Client: The target is a HIT family protein from Micrococcales, with this sequence: MNCIFCEILYGTEPHQTVWNGISTLGIVPLSPVTEGHVIFMPRKHVRDAAEDPSVTAEVMHDASTYIAHARSQGILGDANIITSIGPAATQSVFHLHVHVVPRQENDGLALPWYSGKTSKGKTP

The starting nanobody is: EVQLVESGGGLVQAGGSLGLSCSASGLVSSIASTGWYRQAPGKQREFVARILRSGIIFYADTVKGRFTISRDNAKNTVYLQMNSLKPEDTAVYYCSSLDKYYRRYWGQGTLVTVSS

Modelled complex:
């Protein structure tokens, strides 16, 4: 089974780059859910965040570095960092990837602890 | 489910032009991008052009300036206009879409033959 993220990493599939690291790549997803939504992935093919925790740590480090820089430039405020493990968690590409999802008050984007509610701009 | 159907392939002389169409049906609202790929005999399938829902367009270096991708949203159809065709452009051309979950769909392919 071909991996679309590996095709992106090897340059056989076009993408928009926001981060070009030694061990990781950050891209704009095809259908961003909010302005500034980006996906970070390792260049090494691992299925999910549990397969190789050292690789997961590298991805988190680089995603966090990107966030820190973007915040210092005033182009990012509040955000979620989200990764899914397995189809029940809605993972559809089995190459580890970490979403950075910018958030604003009342943006209508749900989280697991908001299931079945209309809760906007609230935090626990 | 998304279904893709290509049309417009055929035989054309070098230097000529040909237009391909890719019509989408089914769950077309989920399509995030549509593009064209080609496979010559004995070679790997290669990227040709892609248009994103946002309107952003990508081309392979080998076709830039000669090929133009466009979209008609009312008809759910993506077009590939191929100009200044060369024998090296001979291949089966495939339409392919990615949905918002990065699931890929393929058409059946249409043969383009460019003769000297």
């Amino acid at each position: 089974m071909n991996c679309i993220f590996c095709e992106i990493l090897y340059g056989t599939e076009p993408h928009q780059t926001v981060w070009n690291g030694i061990s990781t790549l950050g891209i704009v997803p095809l259908s961003p859910v909010t302005e500034g939504h980006v996906i970070f992935m390792p260049r090494k093919h691992v299925r999910d965040a549990a397969e190789d925790p050292s690789v997961t740590a590298e991805v988190m480090h680089d995603a966090s570095t990107y966030i820190a820089h973007a915040r210092s430039q005033g182009i990012l405020g509040d955000a979620n960092i989200i990764t899914s493990i397995g189809p029940a968690a809605t993972q559809s590409v089995f190459h580890l990837h970490v979403h950075v999802v910018p958030r604003q008050e009342n943006d209508g984007l749900a989280l697991p602890w908001y299931s079945g509610k209309t809760s906007k701009g609230k935090t626990p | 489910e998304v279904q893709l159907v290509e049309s417009g392939g055929g035989l054309v002389q070098a230097g000529g032009s040909l237009g391909l169409s890719c019509s989408a049906s089914g769950l077309v609202s989920s399509i995030a991008s549509t593009g064209w790929y080609r496979q010559a005999p004995g070679k790997q399938r290669e990227f040709v052009a892609r248009i994103l829902r946002s309107g952003i367009i990508f081309y392979a270096d080998t076709v830039k300036g000669r090929f133009t991708i466009s979209r008609d949203n009312a008809k759910n159809t993506v077009y590939l206009q191929m100009n200044s065709l060369k024998p090296e452009d001979t291949a089966v051309y495939y339409c392919s879409s990615l949905d918002k979950y990065y699931r890929r769909y393929w058409g059946q392919g249409t043969l383009v033959t460019v003769s000297s």

How does it sit on the target?

Consultant: The structures and binding outcomes here all come from a prediction model, not from measurement. With each chain numbered sequentially, the binder's A32, L52, L98 and Y102 surround target L30, a loop residue. Y102 also hydrogen-bonds to that leucine's backbone and touches target I4, F5 and V93, while Y101 makes a backbone hydrogen bond to target S92.

Target E13 forms salt bridges with binder R50 and R104 and a hydrogen bond with Y37, and R104 also pairs with target E7. Binder F47, R50 and F58 rest against target P14.

Client: What does L98Y do in the binder's CDR3?

Consultant: It gives a large predicted loss. Leucine fits against target I4 and L30, whereas the tyrosine design cannot be placed reliably. A bigger ring with a polar tip probably crowds this hydrophobic spot.

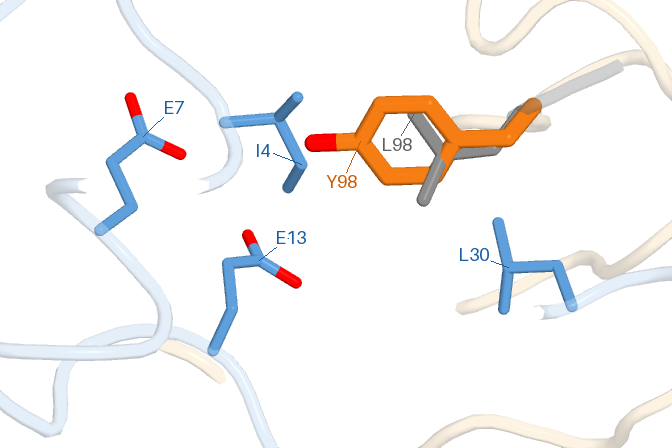
L98Y, with the old side chain in gray, the new one in orange, and target I4, E7, E13 and L30 in blue. Dashes in these pictures mark polar contacts in a single prediction; the text goes by what most predictions agree on, which may be fewer bonds.

Client: And F58I, in CDR2?

Consultant: This design is predicted to bind more tightly, so it becomes the reference, the design that new mutations are added to and compared with. Phenylalanine lies against target P14 and H15, while isoleucine has no lasting contact. Elsewhere, binder S33 now touches target L30, Y102 hydrogen-bonds to target H15, and R50 trades its packing against P14 for a hydrogen bond to that residue's backbone. Removing the ring may let these residues settle better.

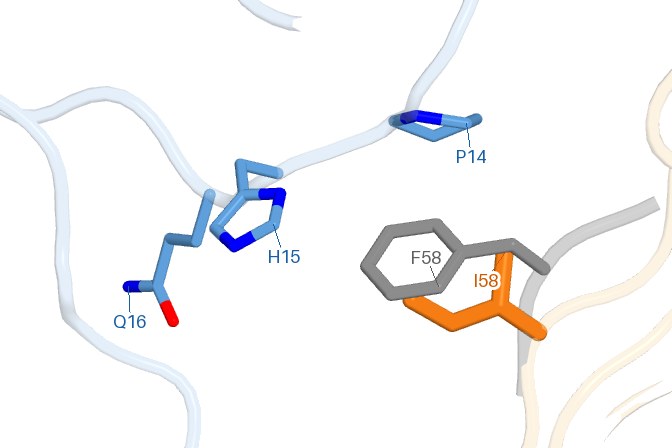
F58I beside target P14, H15 and Q16.

Client: What about K100R, in CDR3?

Consultant: It is predicted to be harmless, but offers no gain and is not kept. Lysine only grazes target S31 and P124, and arginine only grazes target S31 and V33, so neither seems to contribute much.

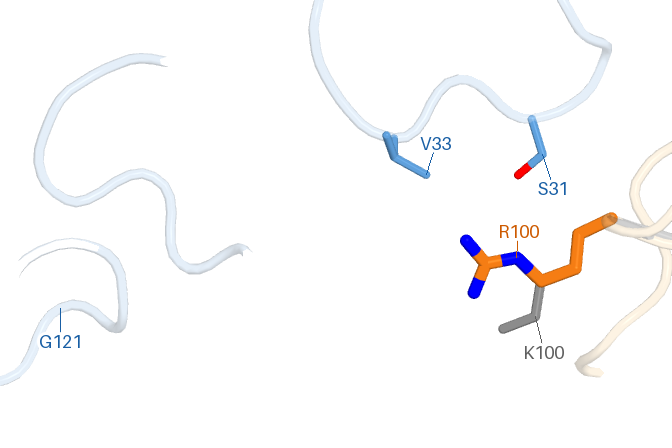
K100R with target S31, V33 and G121.

Client: How does L52Y fare in CDR2?

Consultant: The design is expected to be a much weaker binder. Leucine rests against target L30, and with tyrosine the binding arrangement becomes uncertain. The space there may be too tight for an aromatic ring.

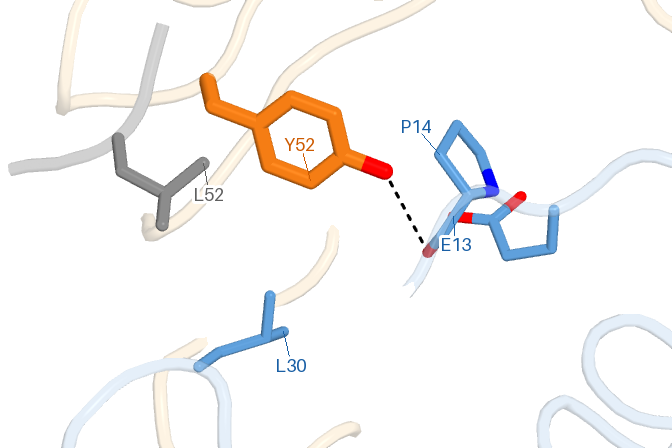
L52Y with target E13, P14 and L30.

Client: What happens with A32L, in CDR1?

Consultant: A large predicted loss. Like alanine, leucine touches target L30, and it also reaches target S31. But binder S33 loses its contact with L30, and Y102 loses one with target P29. The added bulk apparently displaces other parts of the binder.

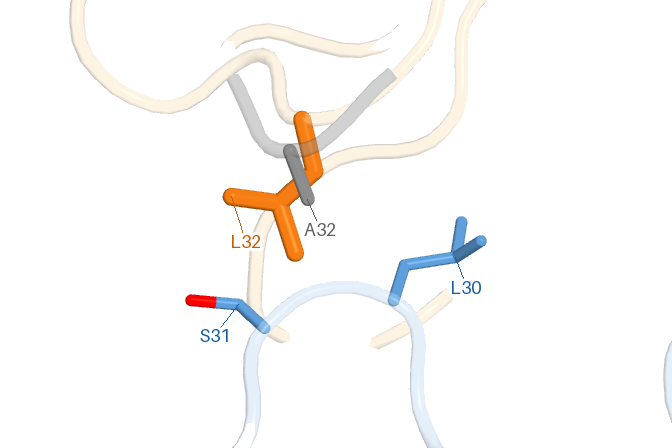
A32L next to target L30 and S31.

Client: And Y101S, in CDR3?

Consultant: Predicted binding is about the same, and the reference stands. Serine gives up the ring's contacts with target K122 and P124 but keeps the backbone hydrogen bond to target S92, while binder K100 settles against target S31. That suggests the ring is dispensable.

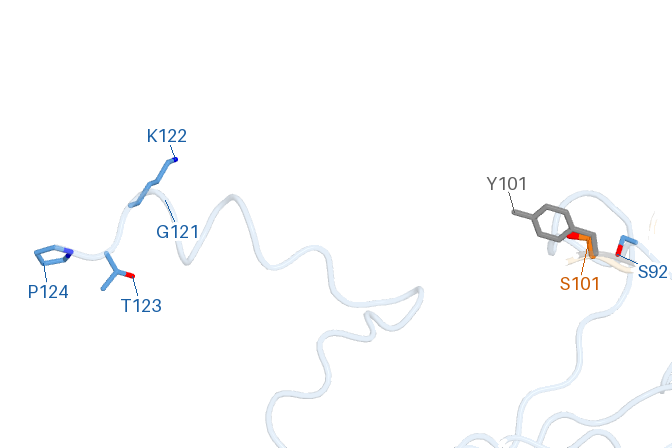
Y101S with target S92, G121, K122, T123 and P124.

Client: What does L98Y do with F58I present?

Consultant: It is again predicted to be very harmful. Leucine's fit against target I4 and L30 gives way to a complex with no dependable placement. F58I does not appear to make room for tyrosine here.

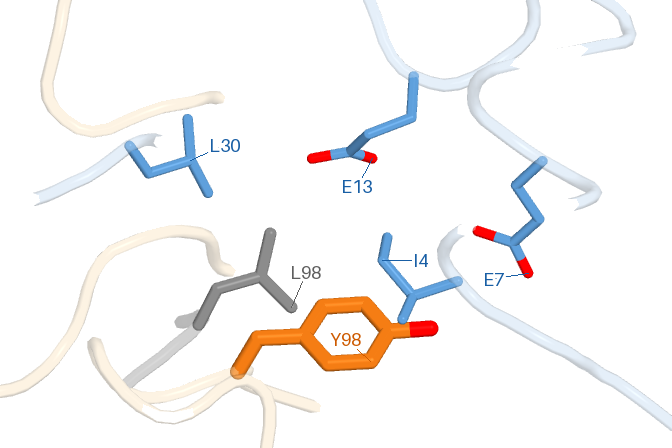
L98Y shown with target I4, E7, E13 and L30.

Client: How about R50F, in CDR2?

Consultant: That design is predicted to bind far more weakly, and its position on the target is unclear. Arginine supplies a salt bridge to target E13 and a hydrogen bond to the backbone of target P14. A phenyl ring can make neither, which plausibly explains the loss.

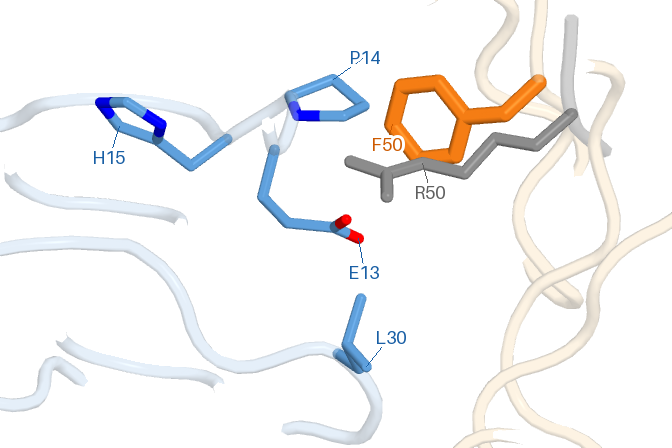
R50F with target E13, P14, H15 and L30.

Client: What comes of Y101F?

Consultant: No appreciable change is predicted, so tyrosine stays. The contacts with target K122 and P124 disappear even though a ring remains, and the backbone hydrogen bond to target S92 persists, as it does with serine.

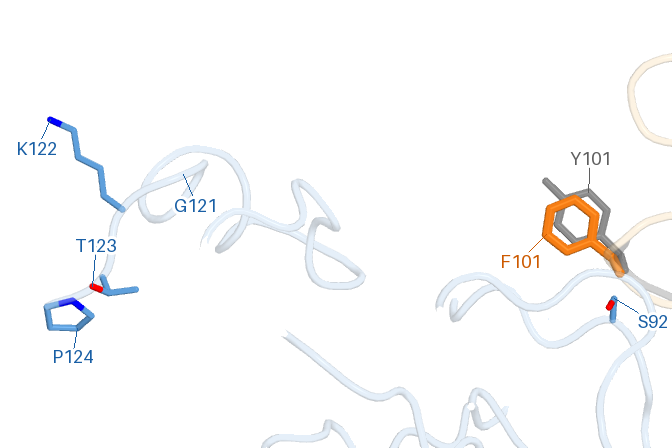
Y101F with target S92, G121, K122, T123 and P124.

Client: And A32Q?

Consultant: It is expected to make a much weaker binder. Glutamine still touches target L30, and binder I58 picks up target P14, but binder S33 and L52 both lose hold of L30. Since polar glutamine and hydrophobic leucine both fare badly here, size is the likely problem.

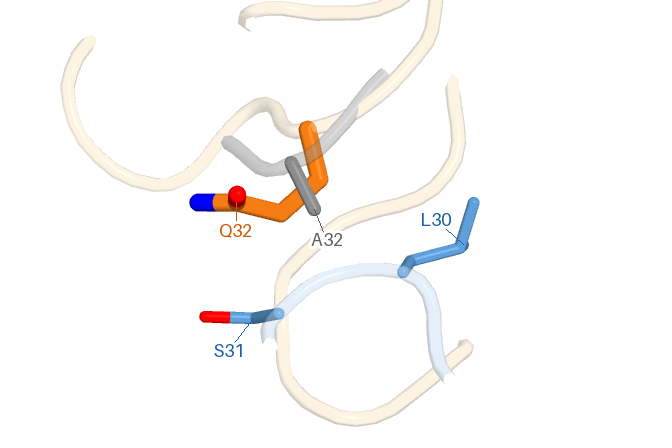
A32Q next to target L30 and S31.

Client: What does Y102R do in CDR3?

Consultant: The predicted loss is large. In the reference, tyrosine nestles among target I4, F5, H15, P29, L30 and V93, hydrogen-bonding to H15 and the L30 backbone. With arginine, no convincing complex emerges. A flexible, charged chain seems a poor match for this mostly hydrophobic pocket.

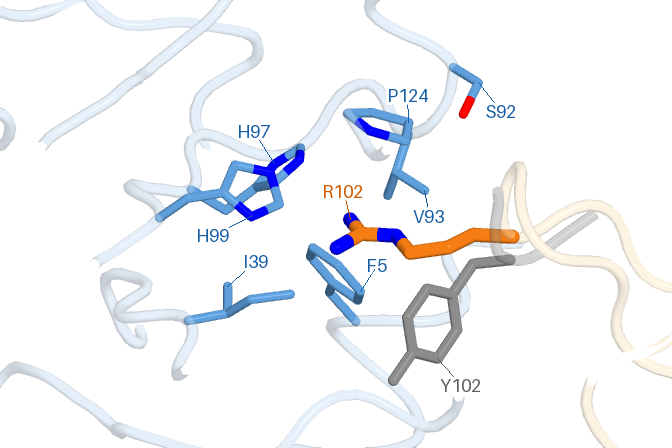
Y102R overlaid on the reference's pose, with target F5, I39, S92, V93, H97, H99 and P124.

Client: And Y102L at the same position?

Consultant: This is also predicted to bind much more weakly, with no trustworthy placement. Leucine is hydrophobic, but it is shorter than tyrosine and lacks a hydroxyl for hydrogen bonding. Hydrophobicity alone seems insufficient in this pocket.

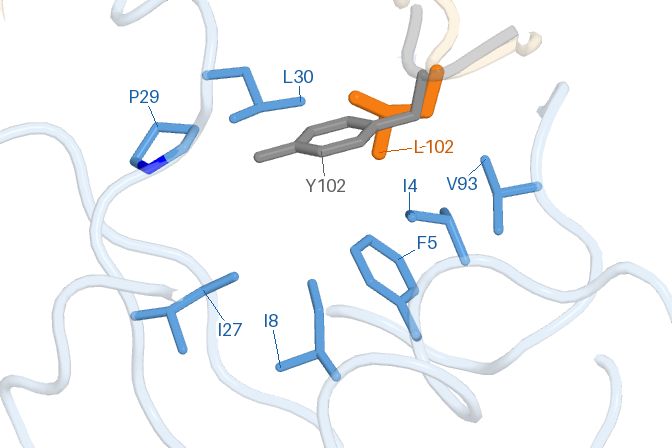
Y102L with target I4, F5, I8, I27, P29, L30 and V93.

Client: What about S33N, in CDR1?

Consultant: It is predicted to be very harmful. Serine sits against target L30, and the asparagine design has no well-defined binding arrangement. As at binder position 32, there may be room only for a small side chain.

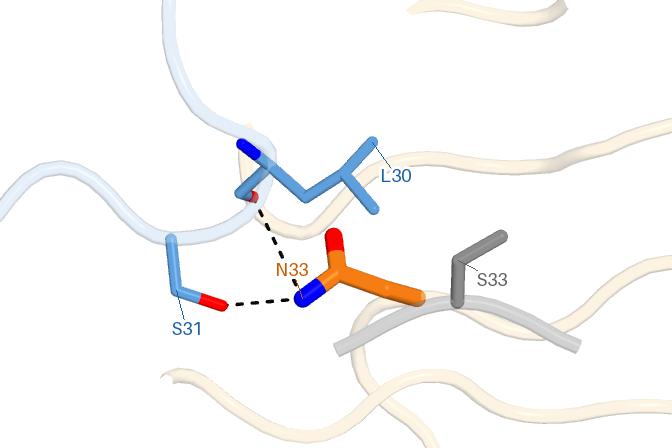
S33N beside target L30 and S31.

Client: How does R104E fare in CDR3?

Consultant: It brings a large predicted loss. Arginine bridges to target E7 and E13, whereas glutamate leaves the binder's position uncertain. Reversing the charge probably turns attraction to those acids into repulsion.

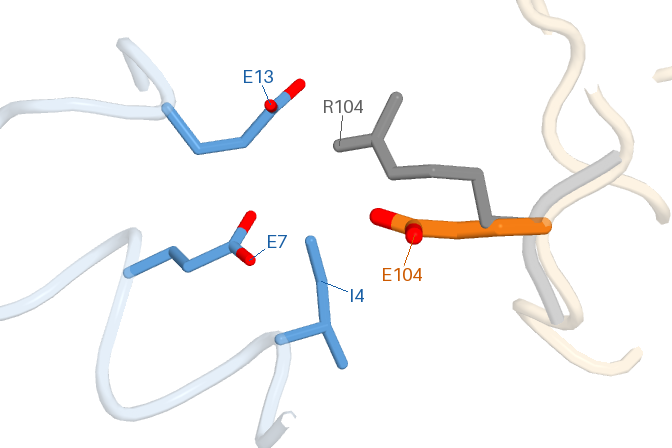
R104E overlaid on the reference's pose, with target I4, E7 and E13.

Client: What happens with Y102P?

Consultant: The design is expected to be a far weaker binder, and it cannot be positioned with confidence. Proline lacks the reach and hydroxyl that tyrosine brings to the pocket around target H15 and L30, and it may also distort CDR3.

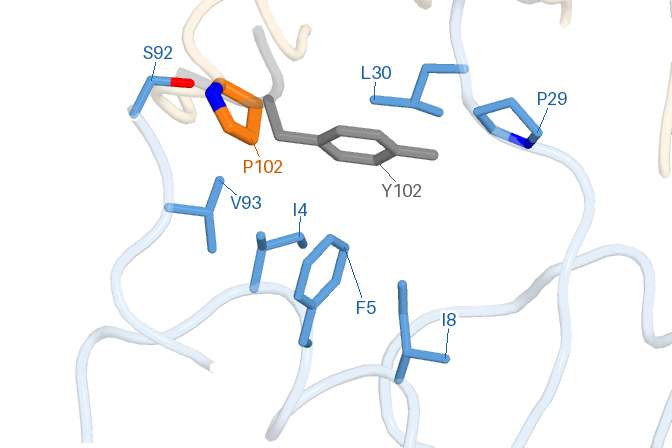
Y102P with target I4, F5, I8, P29, L30, S92 and V93.

Client: And R50K?

Consultant: That is a predicted gain, and it joins F58I in the reference. Lysine keeps both the salt bridge to target E13 and the hydrogen bond to the backbone of target P14. Binder L98 gains a contact with E13, while Y102 loses its contact with target P29. The slimmer cation may fit better, though the contacts do not clearly explain the gain.

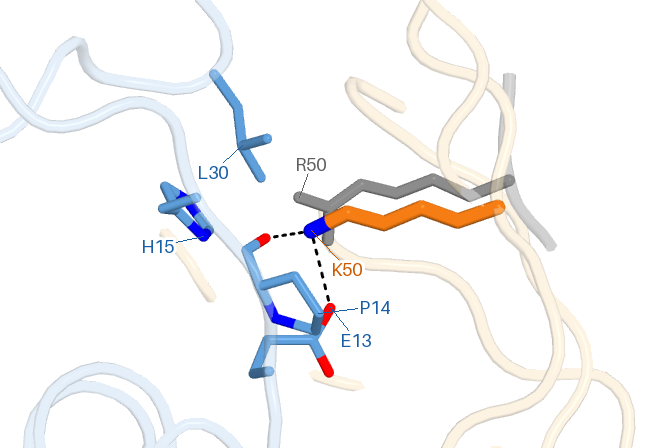
R50K with target E13, P14, H15 and L30.

Client: What does Y101E do?

Consultant: It is predicted to be neutral and is not carried forward. Glutamate retains tyrosine's backbone hydrogen bond to target S92 and also leans against that serine, while binder K100 gains contact with target S31. A bond made through the backbone would explain why such different side chains are tolerated.

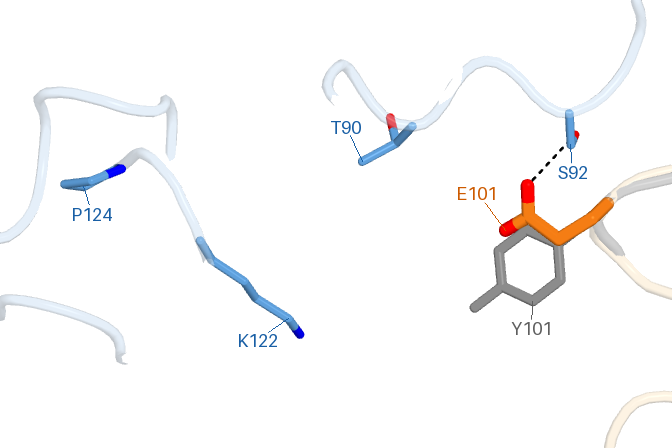
Y101E with target T90, S92, K122 and P124.

Client: Which design is best overall?

Consultant: F58I+R50K. It is predicted to bind much more tightly than the starting design, and its interface is modelled with confidence. Its sequence is: EVQLVESGGGLVQAGGSLGLSCSASGLVSSIASTGWYRQAPGKQREFVAKILRSGIIIYADTVKGRFTISRDNAKNTVYLQMNSLKPEDTAVYYCSSLDKYYRRYWGQGTLVTVSS

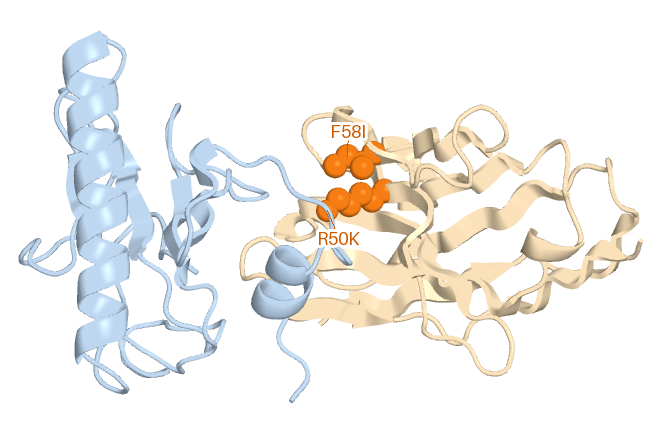
The whole complex, with the target in pale blue, the binder in pale orange and the F58I+R50K side chains as orange spheres.

Client: So what does this target want from a binder?

Consultant: The predictions favor a close fit around target L30, with small residues at binder positions 32 and 33 and leucines at 52 and 98. They favor tyrosine at 102, where it combines hydrophobic packing with hydrogen bonds. Positive charges at 50 and 104 suit the target's acidic E7 and E13 patch, with lysine preferred to arginine at 50. Framework Y37 and F47 contact target E13 and P14, though no mutation tests their importance.

At binder position 58, isoleucine is favored over phenylalanine despite touching the target less. Position 100 accepts lysine or arginine, and 101 takes varied side chains while its backbone bond holds. The changes to avoid, by these predictions, are adding bulk around target L30, replacing Y102, and removing or reversing the positive charges facing target E13.